Scientist: The target is the sulfurtransferase TusA: MATVTPDKTLDTSGLNCPLPVLKTKKALEELQPGQILEVISTDPGSKADIPAFCQRTGHELVEMVEEGGKYIYYIRKKG

The starting antibody Fv, numbered sequentially along each chain, is: VH: QVQLVQSGAEVKKPGASVKVSCKAFGYTSTDYAIHWVRQAPGQGLEWVGWIVMSDDLDNYAQKFQGRVTMTRDTSISTAYMELSRLRSDDTAVYYCARQLFGRKELDIWGQGTMVTVSS VL: DIQMTQSPSSVSASVGDRVTIACRASESISSYLNWYQQRPGKAPQLLIYAASSLQSGVPSRFSGSGSGTDFTLTINSLQPEDFATYYCQQDYTYPLTFGGGTKLEIK

Folding the sequences together gives this model.
Amino acid sequence: MATVTPDKTLDTSGLNCPLPVLKTKKALEELQPGQILEVISTDPGSKADIPAFCQRTGHELVEMVEEGGKYIYYIRKKG
Amino acid sequence: QVQLVQSGAEVKKPGASVKVSCKAFGYTSTDYAIHWVRQAPGQGLEWVGWIVMSDDLDNYAQKFQGRVTMTRDTSISTAYMELSRLRSDDTAVYYCARQLFGRKELDIWGQGTMVTVSS
Amino acid sequence: DIQMTQSPSSVSASVGDRVTIACRASESISSYLNWYQQRPGKAPQLLIYAASSLQSGVPSRFSGSGSGTDFTLTINSLQPEDFATYYCQQDYTYPLTFGGGTKLEIK
């Protein structure tokens, strides 16, 4: 389903907002500009939180996939 | 016993700013978010936004983008909400409320802070 | 934004009555629905979370049910302290939104 290959995967399944966003923020701090983080969440609230976080910080939400009760985000760290 | 205690009532003129505080007692961890919810006189409840206590992560309702700033001081377990360019329709009781990490509901509410905006 | 519609807006009842309050979401929110009680001049207090889970310290005469778009708060055998305004609230997504409230008055 996804068309990009991530450099790192962060699985936040079972966690409720704001934890998926907070962990996403921390994981992106460990990446280099241009690298892609795959974030997996089971919380529907992440569909609002993750895009809003990317917009505020300038990280690019490259792709989002919804599959089997999971919401999977591909985020490129800004350069 | 966990309790949220807010700063006292404020009377402001249009165009001014107000900063409301919300201090947590009986809980020293930072594994929660503080939400702000307001209630105009005789009206229902309106969500303003939240701030995470352990980090500078925040999220504001679109209606308040550009006018609200939420901050925290973890050394005194206190969250703040500042609302600028006040108008008469900002008159309301402003509540803070806690969301523990791992939960979604607002389990503990402050007593509310009345902000009156009048000329 | 997800609109929450409560009905009725007010209800008159006597001590000992059974009261049912409805809440409808404009789109499915699964079971991400909370109920709050607000007594006059006081802050809201959490009663029910996740549609049907009773908050610690809340009397068992309160119960919640529903999922998807239609939810109900039921109060069995009303007590004098139950005369208050009740709000539903979704926490499925942001912005968090509240129903318009249901004022429960003594008959």

Colleague: All the structures and binding effects we discuss are computed predictions, not measurements.

Scientist: What happens with VH D58Y + VL T93W?

Colleague: VH D58 makes a backbone hydrogen bond to target R56, while VL T93 only grazes target P44, G45 and A48. The variant is predicted to bind worse than the starting design, which stays. It cannot be placed reliably on the target, so there are no contacts to explain why.

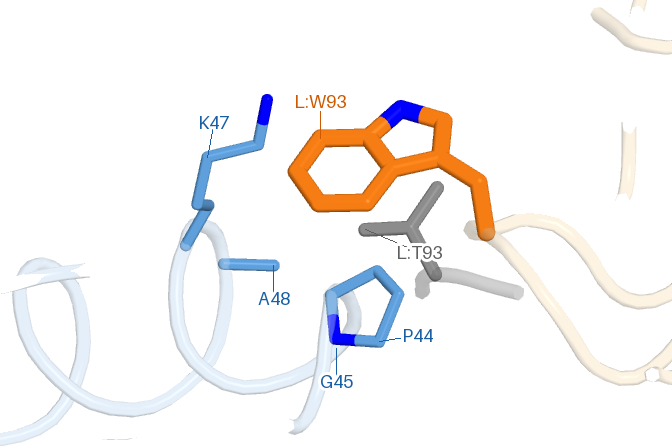
VL T93W near target P44, G45, K47 and A48, with the old side chain gray, the new one orange and target residues blue. Here and below, any dashes link polar atoms that lie close in one sampled model; the discussion ignores those that don't recur across predictions.

Scientist: And VH W50R, where the tryptophan rests against target P18?

Colleague: It comes out ahead in the prediction and becomes the best design so far. The arginine forms a salt bridge with target D49, suggesting that pairing with this acid is worth more than covering the proline.

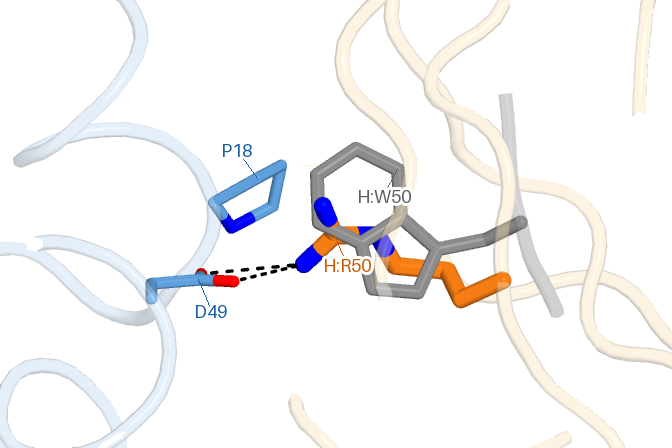
VH W50R with target P18 and D49.

Scientist: From there, what about VH R50W + F101H?

Colleague: VH R50 holds that salt bridge, and VH F101 lies against target P18 and L19. The pair is predicted to be very damaging, so both residues stay. No dependable binding arrangement emerges. Giving up the arginine probably contributes, but this variant cannot separate the two replacements.

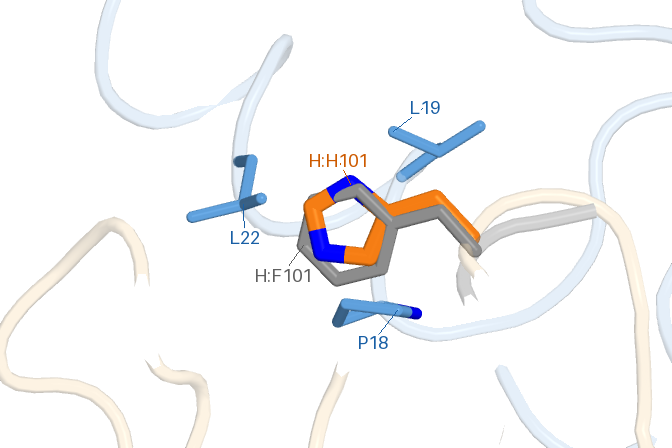
VH F101H with target P18, L19 and L22.

Scientist: How does VH D58E + N59F fare?

Colleague: In the best design so far, VH D58 forms a salt bridge with target R56, and VH N59 hydrogen-bonds to target D49. The variant is predicted to bind better, and both replacements carry forward. VH E58 makes a backbone hydrogen bond to target R56, while VH F59 spreads over target A48, D49 and A52. Small alanines leave room for a ring to lie against the helix, a plausible source of the gain, although neither replacement is tested alone.

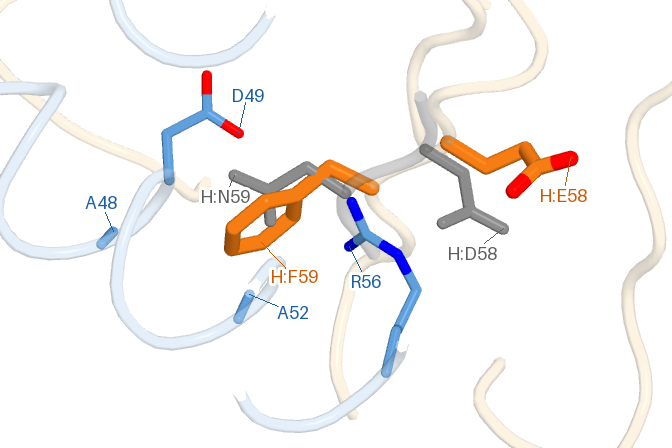
VH D58E + N59F with target A48, D49, A52 and R56.

Scientist: What about VH S54P + G102D?

Colleague: VH S54 just brushes target L22, and VH G102 makes a backbone hydrogen bond to target N16. Together the replacements are predicted to be advantageous, so both join the best design so far. The contacts are unchanged and do not explain the gain. Proline and the removal of a glycine each restrict backbone motion, which might steady the loops.

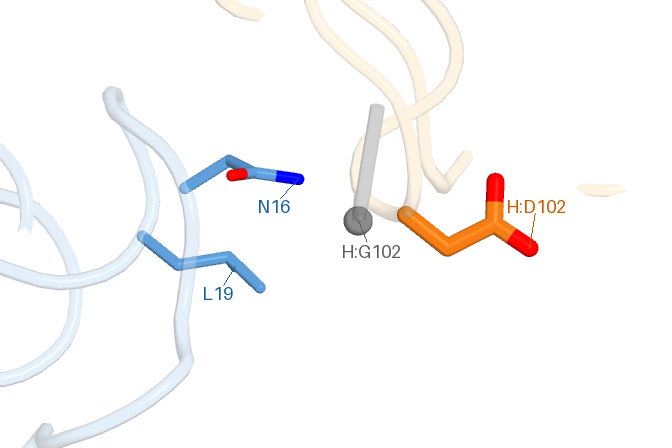
VH G102D with target N16 and L19.

Scientist: VL T93 lightly touches target P44, G45 and A48. What does VL T93V do?

Colleague: It is predicted to be harmful, and threonine stays. Valine makes the same glancing contacts, and VH K104 gains packing against target D43, but neighboring VL Y94 loses its packing against target C17, A48 and D49. Exchanging a hydroxyl for a methyl seems to disturb how the loop presents that tyrosine.

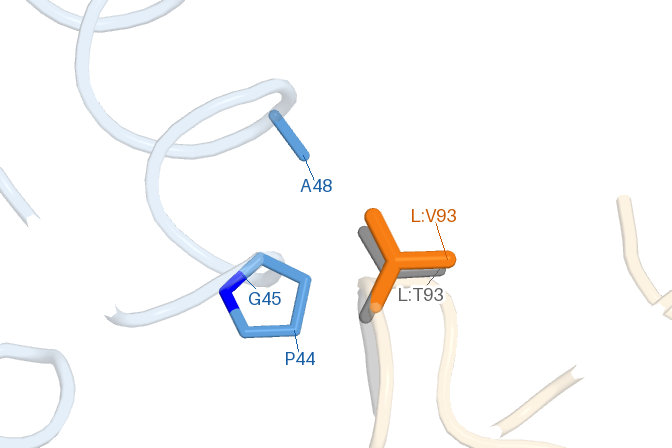
VL T93V with target P44, G45 and A48.

Scientist: And VH D55T + D56G?

Colleague: VH D55 sits against target L22 and K25 and forms a salt bridge with that lysine, which VH D56 only skims. This variant comes out far behind in the prediction and is dropped. VH T55 retains the contact with target L22 without the salt bridge, and VH G56 makes no lasting contact. VH V52 picks up target L22, but VH L57 loses target K25 and VL Y94 loses target C17. Removing negative charge beside a lysine is a likely cost, and glycine may also loosen the loop.

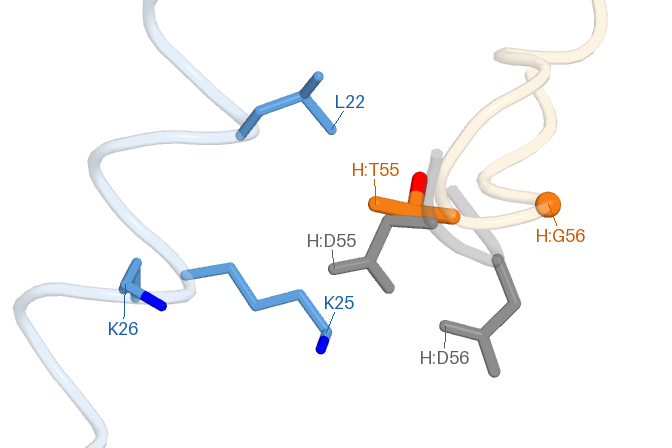
VH D55T + D56G with target L22, K25 and K26.

Scientist: What about VL Y94H, given that the tyrosine covers target C17, A48 and D49?

Colleague: The variant is predicted to bind worse, so tyrosine remains. Histidine trades that packing for a hydrogen bond to target D49, which apparently cannot make up for the larger ring's coverage.

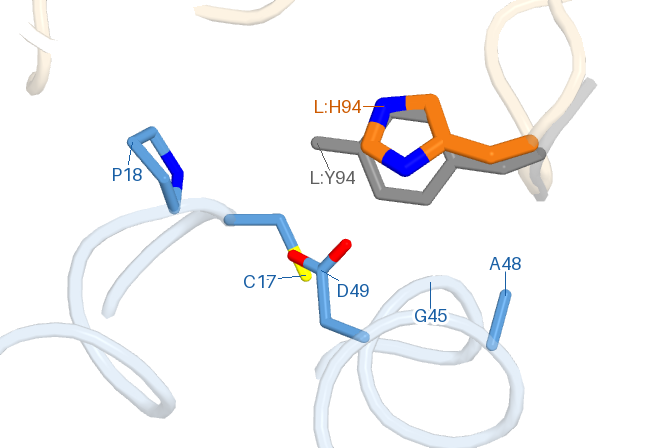
VL Y94H with target C17, P18, G45, A48 and D49.

Scientist: How does VH L57Y turn out?

Colleague: The leucine nestles among target V21, L22, K25 and F53. Replacing it this way is predicted to be very harmful, so it stays. Tyrosine contacts target V21, F53 and R56 and hydrogen-bonds to both the backbone and side chain of target D49, while VH E58 gains a salt bridge with target R56. However, its packing against target L22 and K25 is gone. Leucine's fit in this largely nonpolar patch probably matters more than added polar bonds, which must compete with water.

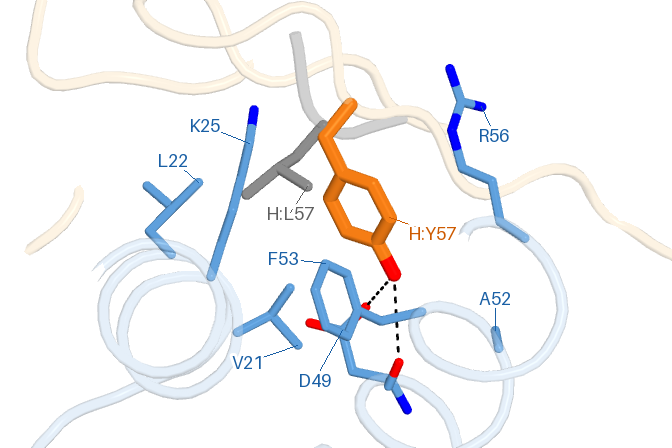
VH L57Y with target V21, L22, K25, D49, A52, F53 and R56.

Scientist: And VH L57W, replacing the same leucine?

Colleague: It comes out behind the best design so far in the prediction and is set aside. Tryptophan reaches target V21, D49, A52, F53 and R56, with a hydrogen bond to D49. VH V52 gains target L22, and VH E58 again pairs with target R56. Like tyrosine, though, this ring misses target L22 and K25, suggesting that shape counts for more here than size.

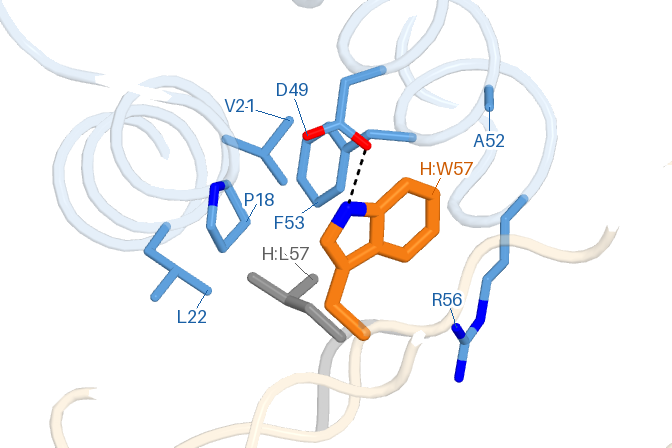
VH L57W with target P18, V21, L22, D49, A52, F53 and R56.

Scientist: What does VH F101H do on its own?

Colleague: The phenylalanine lies on target P18 and L19. The replacement is predicted to be damaging and is not kept. Histidine touches the same residues, so the contacts alone give no reason. Its more polar ring is presumably a poorer partner for proline and leucine.

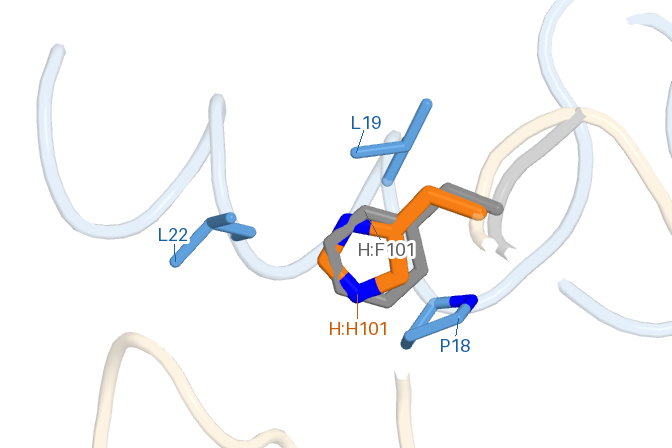
VH F101H beside target P18, L19 and L22.

Scientist: How about VH R50P + VL Y32E?

Colleague: VH R50 pairs with target D49, and VL Y32 leans on target P44. The variant is predicted to bind far worse, leaving the best design so far unchanged. Its position on the target is too uncertain to read contacts from. Proline cannot form the salt bridge and may distort the backbone, while glutamate puts a charge where a ring was. Either could contribute.

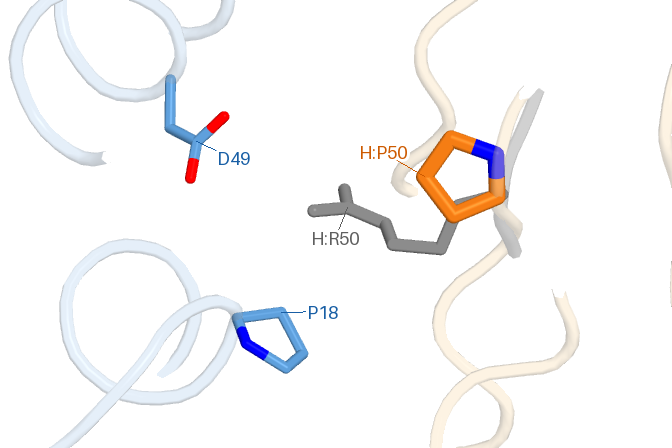
VH R50P with target P18 and D49.

Scientist: And VH F59L + VL Y92F?

Colleague: VH F59 covers target A48, D49 and A52. VL Y92 rests on target P44, and its backbone hydrogen-bonds to that of target G45. The pair is predicted to be tolerated, with binding about the same, and is not adopted. VH L59 keeps only target A48, and VL F92 keeps target P44 without the hydrogen bond. VL Y32 also loses target P44, and VL Y94 loses target D49. In return, VH E58 packs against target R56, and VL T93 settles against target P44 and hydrogen-bonds to its backbone. These shifts may roughly cancel.

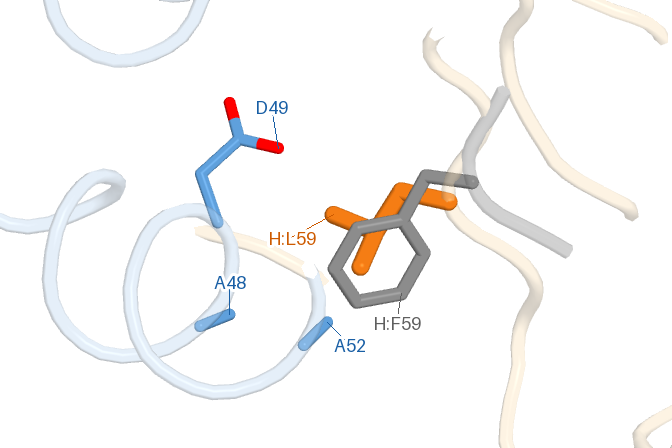
VH F59L with target A48, D49 and A52.

Scientist: What happens with VH R50W + F101D?

Colleague: The arginine pairs with target D49, and the phenylalanine covers target P18 and L19. In the prediction this variant comes out far behind, so neither replacement is kept. VH W50 and VH A33 now touch target P18, VH D101 reaches only target L19, and VH L57 loses target K25. The missing salt bridge and a charge against a nonpolar surface probably both hurt.

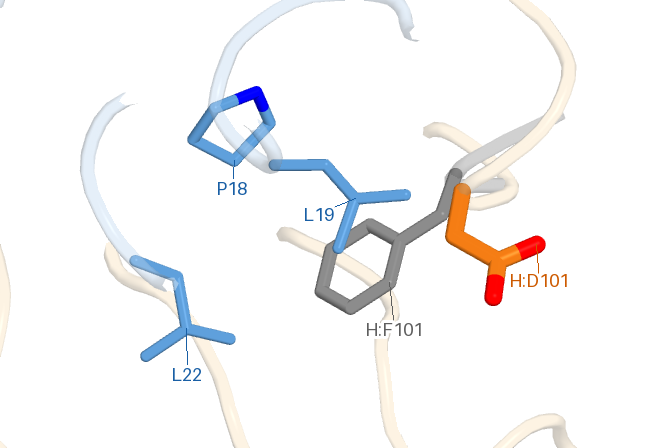
VH F101D with target P18, L19 and L22.

Scientist: How does VL Y32V + Y94M fare?

Colleague: VL Y32 contacts target P44, and VL Y94 spans target C17, A48 and D49. The combination is predicted to be harmful, so the tyrosines stay. Valine has no stable contact with the target, and methionine keeps target A48 and D49 but misses C17. Reduced packing is the likely cost, though each replacement's share is unclear.

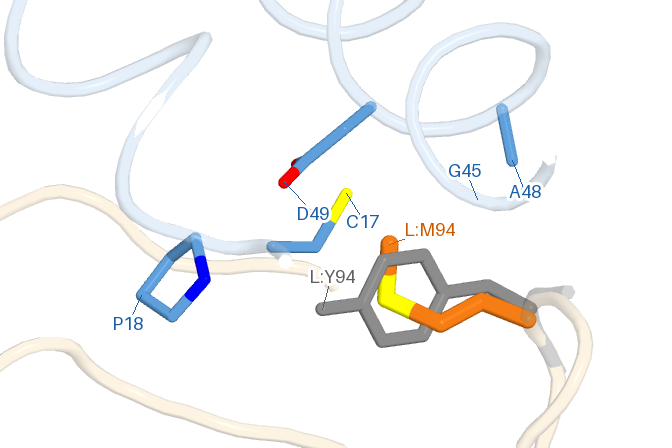
VL Y94M with target C17, P18, G45, A48 and D49.

Scientist: What about VH F101S + VL Y32R, where the first ring meets target P18 and L19, and the second target P44?

Colleague: That variant is predicted to bind much worse and is discarded. It yields no trustworthy placement, so I can only infer that a small polar residue and a charged one are poor substitutes for rings against these nonpolar surfaces.

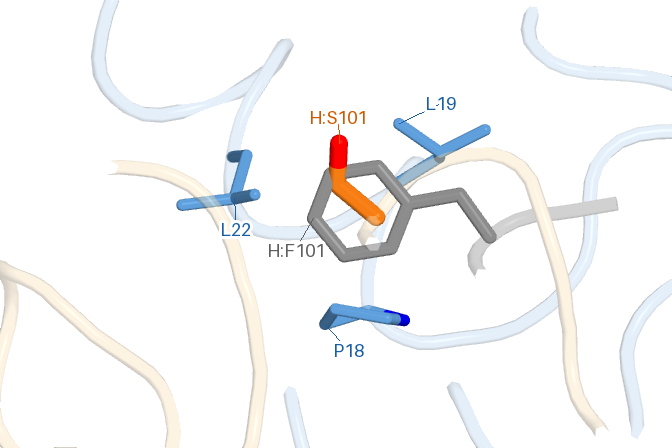
VH F101S with target P18, L19 and L22.

Scientist: And VH Q99K?

Colleague: The glutamine hydrogen-bonds to the backbone of target C17. Lysine comes out behind in the prediction, so glutamine stays. The hydrogen bond survives, leaving the result unexplained by contacts. Perhaps drawing a charged group away from water costs more than this bond repays.

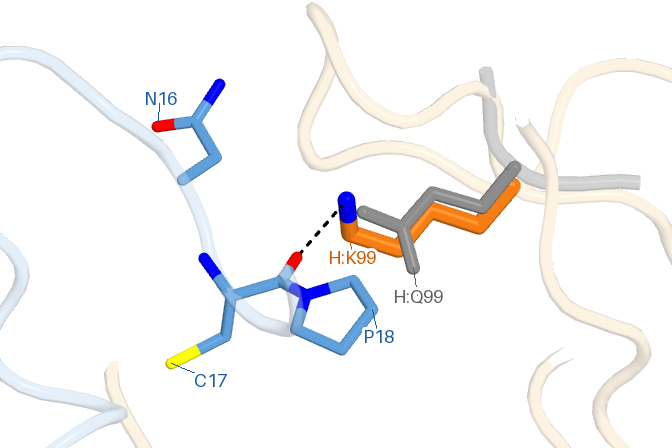
VH Q99K with target N16, C17 and P18.

Scientist: Which design is best overall?

Colleague: The one carrying VH W50R + S54P + D58E + N59F + G102D, with VL unchanged. It is predicted to bind far better than the start, and its interface is modelled with confidence. Its sequence is: VH: QVQLVQSGAEVKKPGASVKVSCKAFGYTSTDYAIHWVRQAPGQGLEWVGRIVMPDDLEFYAQKFQGRVTMTRDTSISTAYMELSRLRSDDTAVYYCARQLFDRKELDIWGQGTMVTVSS VL: DIQMTQSPSSVSASVGDRVTIACRASESISSYLNWYQQRPGKAPQLLIYAASSLQSGVPSRFSGSGSGTDFTLTINSLQPEDFATYYCQQDYTYPLTFGGGTKLEIK

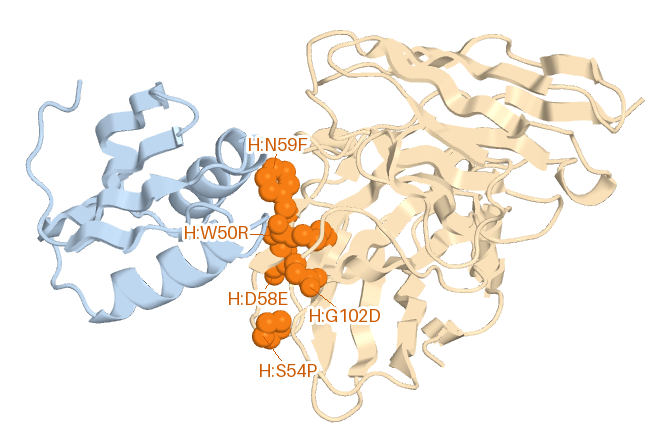
The whole final complex, with the target pale blue, the binder pale orange and side chains that differ from the start as orange spheres.

Scientist: So what does TusA want from a binder?

Colleague: The predictions favor well-fitted nonpolar packing supported by complementary charges. For packing, they favor leucine at VH 57 against target V21, L22, K25 and F53, phenylalanine at VH 101 over target P18 and L19, and tyrosine at VL 94 across target C17, A48 and D49. Threonine at VL 93 seems to support that tyrosine. For polar contacts, they favor arginine at VH 50 facing target D49 and neutral glutamine at VH 99 for the backbone of target C17.

Other preferences rest on paired replacements and are less certain: aspartates at VH 55 and 56 near target K25, tyrosine at VL 32 on target P44, VH E58 with F59 along the target's helix, and VH P54 with D102. VH 59 and VL 92 appear to allow some nonpolar variation.

The predictions argue against bulky rings at VH 57, polar residues at VH 101, lysine at VH 99, and removing the acids near target K25. They also discourage giving up close packing at VH 57 or VL 94 in exchange for extra hydrogen bonds.